# Minibinder mutations against a Haloplanus TrkA family protein

The target is a TrkA family potassium uptake protein from Haloplanus.

Target sequence: MKIRSLRRSTDETTDDGSGVDFCVLGGGPVAAAIARSLHADGHLVTAVDEGSDGAADHRVVRGDPTDLQQLAAADIGDGSTVIVATPRDERNLLLAQLVRTHFGVADVVVRVNDPDRHDVVAAAGHDPFCVSTALSTALVDELTRPVRENA

Starting binder sequence: GMSAEEFVDRVLELVAEGRKEEAKEFAKENLEPDYGYLREVVDLMFEKSGDDPQVKKFLKLFAEILDEAEGLPAEPFQELFIKVFFKLV

This is the structural model for those sequences.
Amino acid sequence: MKIRSLRRSTDETTDDGSGVDFCVLGGGPVAAAIARSLHADGHLVTAVDEGSDGAADHRVVRGDPTDLQQLAAADIGDGSTVIVATPRDERNLLLAQLVRTHFGVADVVVRVNDPDRHDVVAAAGHDPFCVSTALSTALVDELTRPVRENA
Amino acid sequence: GMSAEEFVDRVLELVAEGRKEEAKEFAKENLEPDYGYLREVVDLMFEKSGDDPQVKKFLKLFAEILDEAEGLPAEPFQELFIKVFFKLV
């Protein structure tokens, strides 16, 4: 993960009231957990979610994120980080491409569900994050914890 | 315009001759941002571009993207094809 907070602290534009810190695209428990955690850490967060039940402390735009009008309502600025986190890799790459093209966002993190697709997402110029690799690593570390600090 | 078969044959000819940058510039000028055309190009590339597993995986994923993207502007997906295909070949 790149050092984003250092970039933001060194040069904020005069228009920092424009746009959220993070926009999370997609539904389901992974996307919701990401948005909730970033919000709890004090960031300005909008989620775009088709199936939101409304139980969120951060802003939620209810709708299909492939609808450019719904996406435009998410308050994405040029300093925003967009996180595409649906459970479908083809949808995630589609959304990443739309966001980069129409909103000019340079910082797009893309959830990758099939690790064989990691390199294709990277070749497209996005920042892939493989959830199966992250989950398996975290679980194995937990199960073999003798190398962690004393509990 | 140029048929999808003429487009694919020329791109693959240039790639086979080691002229990848010329193939990419040709693609930028001649790949139409139209879903029907893009789908024909993808299908022909899948048949003709050889057996590289990463190229095959991309072409399959791109076809899935085109199926879902119909109704949206095609230019982002034209750009996606050019950017990724020429990194993989």

All structures and outcomes below are model predictions, plausible but not confirmed by experiment.

## 1. Lys83Arg

By the score, Lys83Arg is superior to the starting binder and becomes the reference for subsequent designs. Lys83, in the binder's fifth helix, rests on target Ala124. Arginine keeps that contact, hydrogen-bonds to the Ala124 backbone and lies against target Arg100. Binder Glu79 also gains a hydrogen bond to target Gln97 and a salt bridge with Arg100. These additions probably outweigh the proximity of two positive charges.

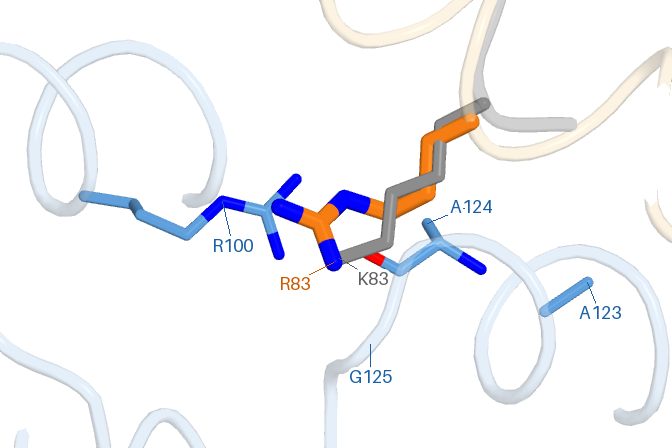
Lys83Arg beside target Arg100 and Ala124, with the old side chain gray, the new one orange and target residues blue. The close-ups each come from a single predicted structure, whose polar contacts are dashed; the text follows the consensus of the predictions, so the two can differ.

## 2. Leu72Gln/Glu79Trp

Leu72Gln/Glu79Trp is far inferior to the reference. In the binder's loop, Leu72 sits against target Thr66 and Leu98; glutamine still meets Leu98 and hydrogen-bonds to the Thr66 backbone. Trp79 makes no stable contact, forfeiting the glutamate's bonds to target Gln97 and Arg100, and binder Arg83 also leaves Arg100. Either mutation could be responsible.

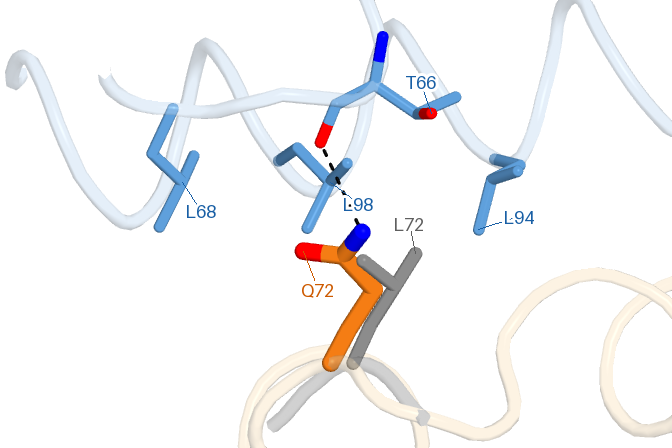
Leu72Gln with target Thr66, Leu94 and Leu98.

## 3. Lys87Asn

Lys87Asn scores as far inferior, and the model cannot place the binder reliably. Lys87, in helix 5, lies on target Ala123 and hydrogen-bonds to its backbone. Asparagine may be too short to do both.

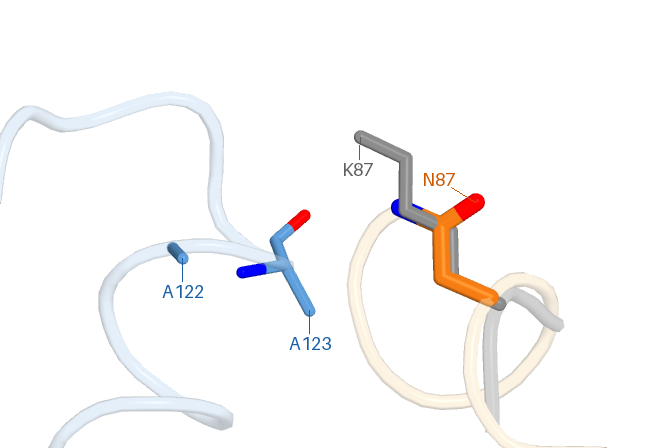
Lys87Asn overlaid on the reference pose, near target Ala122 and Ala123.

## 4. Ser49Ala

Ser49Ala is about level with the reference and is not retained. Neither residue at this helix 3 position makes lasting contact with the target, which probably explains the indifference.

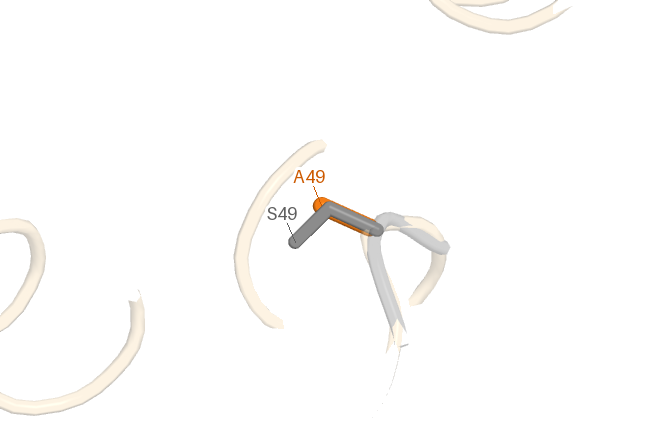
Ser49Ala, with no target residue near enough to show.

## 5. Leu61Ser/Arg83Ser

The score rates Leu61Ser/Arg83Ser far inferior. Leu61, in helix 4, nestles against target Glu90 and Arg117, whereas serine only grazes target Asp116 and Val120. Ser83 keeps none of the arginine's contacts. Binder Leu72 and Phe77 also lose target Leu98, and Phe77 loses target Gln97. Shortening both side chains appears to loosen the interface broadly, though their shares cannot be separated.

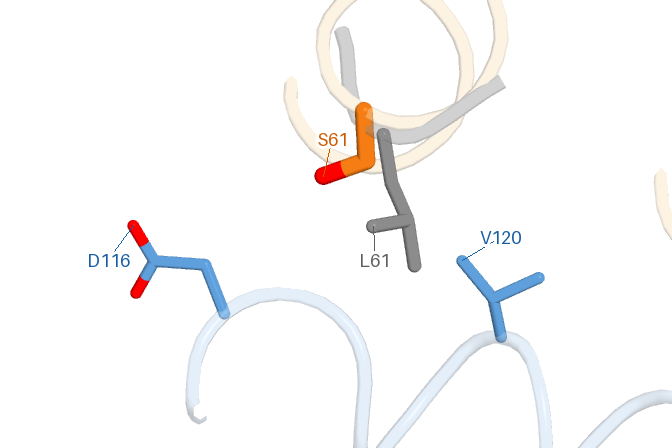
Leu61Ser near target Asp116 and Val120, with the reference binder overlaid on the new pose.

## 6. Leu80Ala/Arg83Tyr

Leu80Ala/Arg83Tyr is far inferior by the score and yields no dependable pose. In the reference, Leu80 of helix 5 covers target Leu93 and Gln97. Alanine would leave much of that surface bare, while tyrosine may be unable to reproduce the arginine's bond to the target Ala124 backbone.

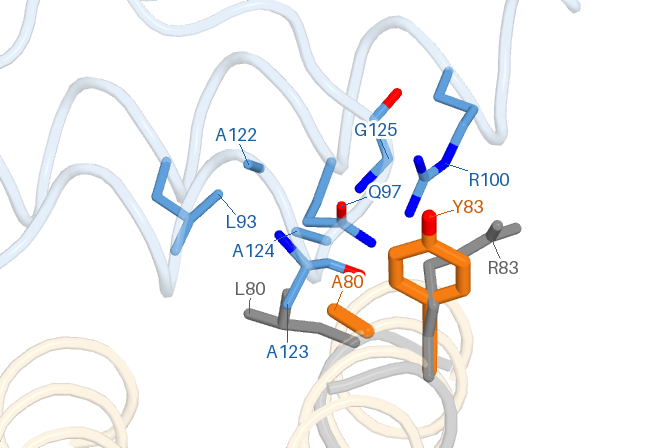
Leu80Ala/Arg83Tyr overlaid on the reference pose, with target Leu93, Gln97, Arg100 and Ala124.

## 7. Pro76Ser/Arg83Trp

Pro76Ser/Arg83Trp proves far inferior, with the binder's placement uncertain. Pro76, early in helix 5, contacts target Gln97 and Thr101, and its backbone hydrogen-bonds to Gln97. Serine offers less nonpolar surface and more flexibility, and tryptophan may fit poorly between target Arg100 and Ala124. Neither effect is isolated.

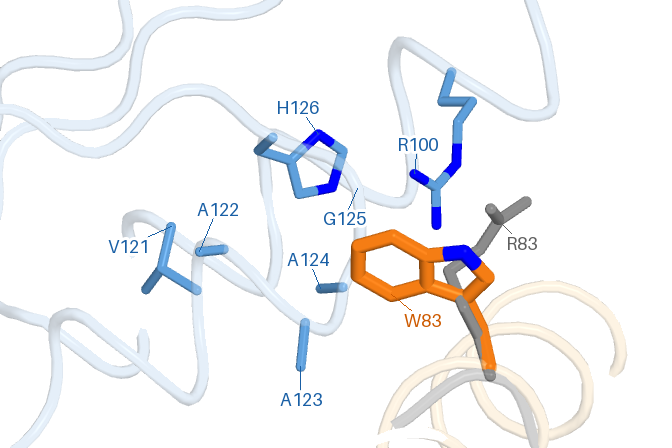
Arg83Trp overlaid on the reference pose, near target Arg100, Ala123 and Ala124.

## 8. Glu64Val/Glu79Lys

Relative to the reference, Glu64Val/Glu79Lys is far inferior, and no reliable complex emerges. Glu64, in helix 4, forms a salt bridge with target Arg117 despite lying against target Glu90. Valine cannot supply that bridge, and Lys79 would put a positive charge where glutamate pairs with target Arg100. Lost charge complementarity at one or both sites is a plausible cause.

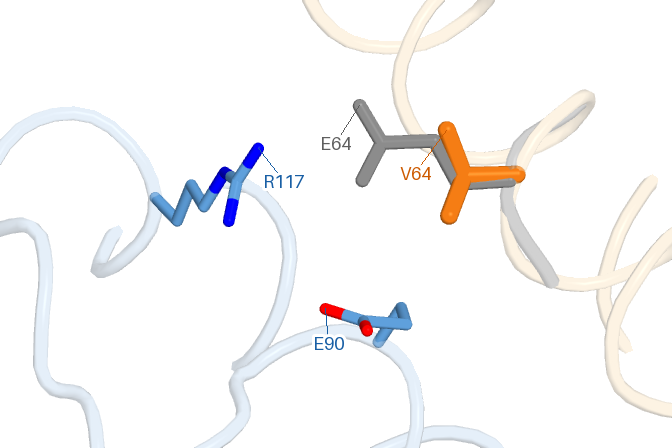
Glu64Val overlaid on the reference pose, with target Glu90 and Arg117.

## 9. Ala69Lys

Ala69Lys is far inferior by the score, leaving the binding geometry unresolved. Ala69, in helix 4, only brushes target Leu94. A long, charged side chain probably cannot be accommodated beside this hydrophobic residue, so even a light contact can constrain a position.

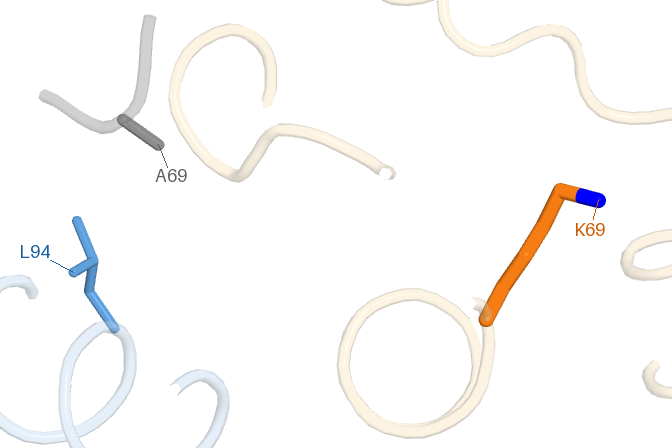
Ala69Lys overlaid on the reference pose, next to target Leu94.

## 10. Phe58Met/Arg83Asp

Phe58Met/Arg83Asp comes out far inferior. In helix 4, methionine preserves the phenylalanine's contact with target Val120. Asp83 has no persistent partner, although its charge might seem to suit target Arg100, and binder Glu79 loses its salt bridge to that residue. The contacts suggest that aspartate lacks the necessary reach, but a cost from Met58 cannot be excluded.

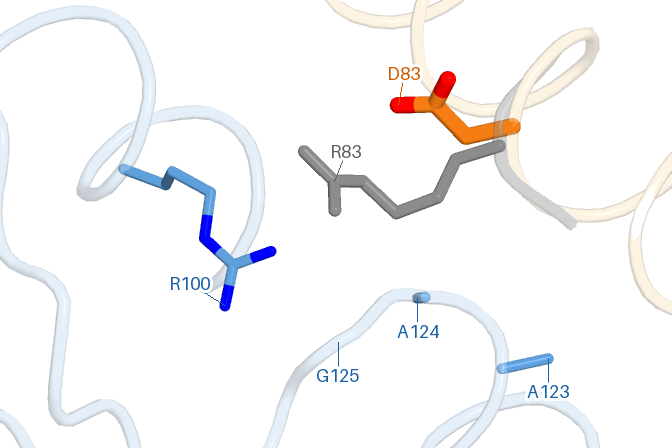
Arg83Asp with target Arg100, Ala123 and Ala124.

## 11. Phe58Trp/Glu68Ala

Phe58Trp/Glu68Ala is inferior by the score. Tryptophan still rests on target Val120. Glu68, in helix 4, forms salt bridges with target Arg88 and Arg91 and lies on target Leu94; alanine retains only a faint touch on Leu94. Binder Ile65, Leu72 and Pro76 lose packing against target Leu94, Thr66 and Gln97, respectively. The missing bridges may matter more than relief from the like charge of target Glu90, although Trp58 could also contribute.

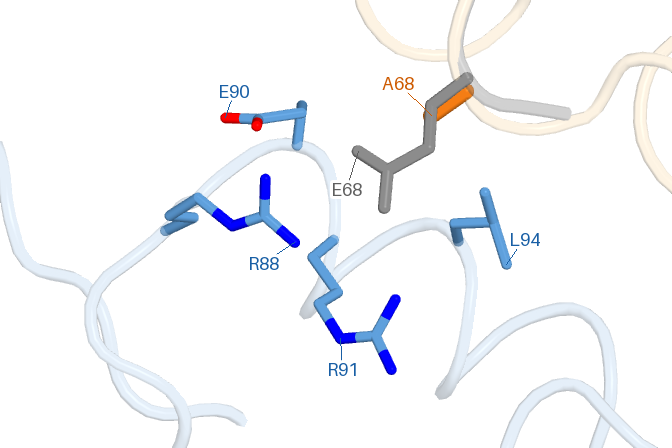
Glu68Ala with target Arg88, Glu90, Arg91 and Leu94.

## 12. Ile65Val/Val84Thr

Ile65Val/Val84Thr is superior by the score and becomes the new reference, carrying Arg83 forward. Both residues keep their partners: Val65, in helix 4, meets target Glu90, Leu93 and Leu94, and Thr84, in helix 5, meets target Ala123 and Ala124. Elsewhere, binder Leu61 gains target Asp89 and Leu93, and binder Leu88 reaches target Ala123. Binder Pro76 stops packing against target Gln97, and the bridge from binder Glu79 to target Arg100 disappears, so that bridge seems dispensable. The helices may settle more favorably, but neither mutation can be credited alone.

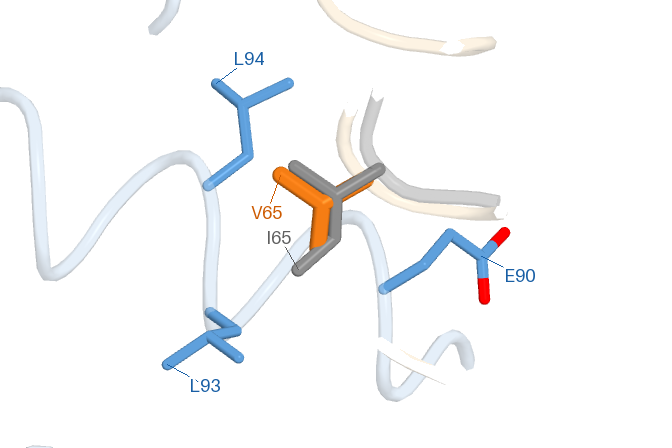
Ile65Val against target Glu90, Leu93 and Leu94.

## 13. Gln54Met

Gln54Met is roughly equivalent to the reference and is not adopted. Gln54, in helix 4, skims target Asp119 and Val120, while methionine packs against both. Added contact at this edge of the interface brings no evident benefit.

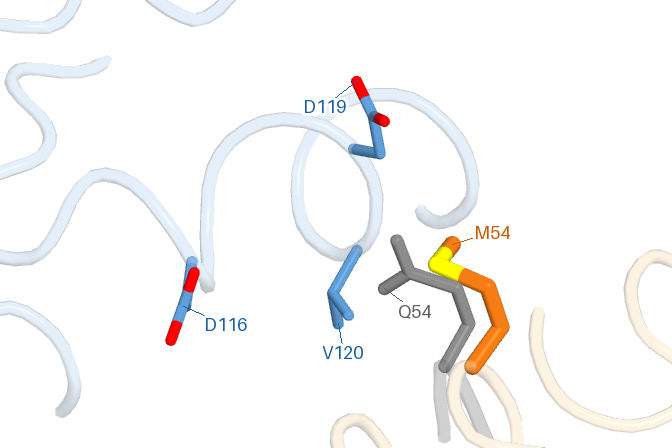
Gln54Met near target Asp116, Asp119 and Val120.

## 14. Leu72Ser

By the score, Leu72Ser is far inferior, and its pose cannot be predicted with confidence. The reference's loop leucine lies against target Leu98, a hydrophobic contact that a small polar residue would struggle to replace. Together with the glutamine in design 2, this suggests a preference for a nonpolar side chain here.

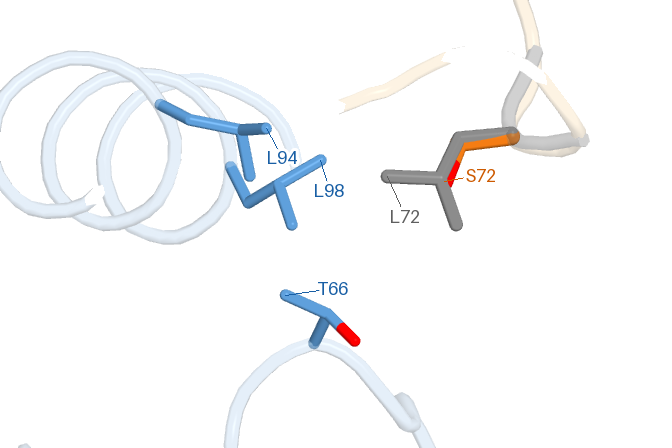
Leu72Ser overlaid on the reference pose, with target Thr66, Leu94 and Leu98.

## 15. Phe58Pro

Phe58Pro scores far inferior to the reference. Proline still contacts target Val120, which binder Leu61 and Leu88 now also reach, and binder Lys57 gains a salt bridge with target Asp116. However, binder Glu79 loses its hydrogen bond to target Gln97, and binder Arg83 no longer rests on target Arg100. Proline may distort helix 4. Since the methionine and tryptophan designs also retain Val120, that contact alone does not explain the results at this position.

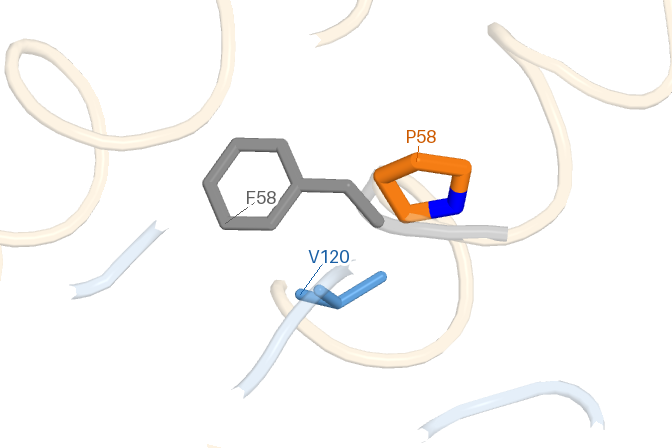
Phe58Pro beside target Val120.

## 16. Leu80Phe

Leu80Phe is far inferior by the score. Phenylalanine keeps the leucine's contacts with target Leu93 and Gln97 and adds target Ala124, so the contacts do not account for the decline. Together with the alanine in design 6, it suggests that this site favors leucine's particular size and shape.

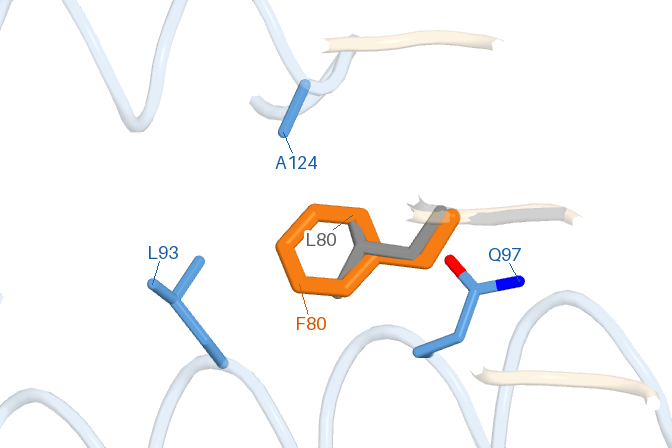
Leu80Phe with target Leu93, Gln97 and Ala124.

## What the predictions favor

The best binder is design 12, which carries Ile65Val/Lys83Arg/Val84Thr. It is far superior to the starting binder by the score, and its interface is confidently predicted.

Final binder sequence: GMSAEEFVDRVLELVAEGRKEEAKEFAKENLEPDYGYLREVVDLMFEKSGDDPQVKKFLKLFAEVLDEAEGLPAEPFQELFIRTFFKLV

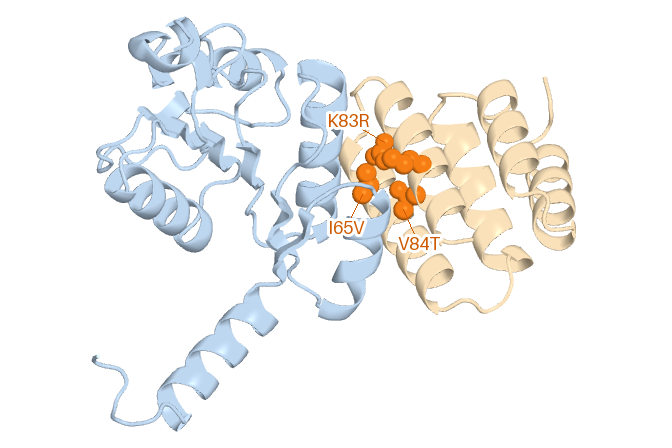
The final complex, with the target pale blue, the binder pale orange and side chains that differ from the start as orange spheres.

The predictions favor closely fitted nonpolar side chains over target Leu93, Leu94 and Leu98, supplied by binder Leu61, Val65, Ala69, Leu72, Phe77 and Leu80. Binder Phe58 covers target Val120, Pro76 meets target Gln97 and Thr101, and Thr84 and Leu88 rest on target Ala123.

Around this core, the model favors acidic residues facing the target's arginines: binder Glu64 for Arg117, and binder Glu68 for Arg88 and Arg91. Binder Glu79 hydrogen-bonds to target Gln97. These three glutamates are replaced only in paired mutations, so their individual importance is less certain. Long basic side chains suit the target's Ala123–Ala124 helix end, with arginine at binder position 83 and lysine at 87.

The predictions argue against a polar residue at binder position 72, lysine at 69, proline at 58, phenylalanine at 80 and asparagine at 87. Short or aromatic replacements at 83 also fare poorly, though always alongside another mutation. Extra contacts alone do not ensure a superior design.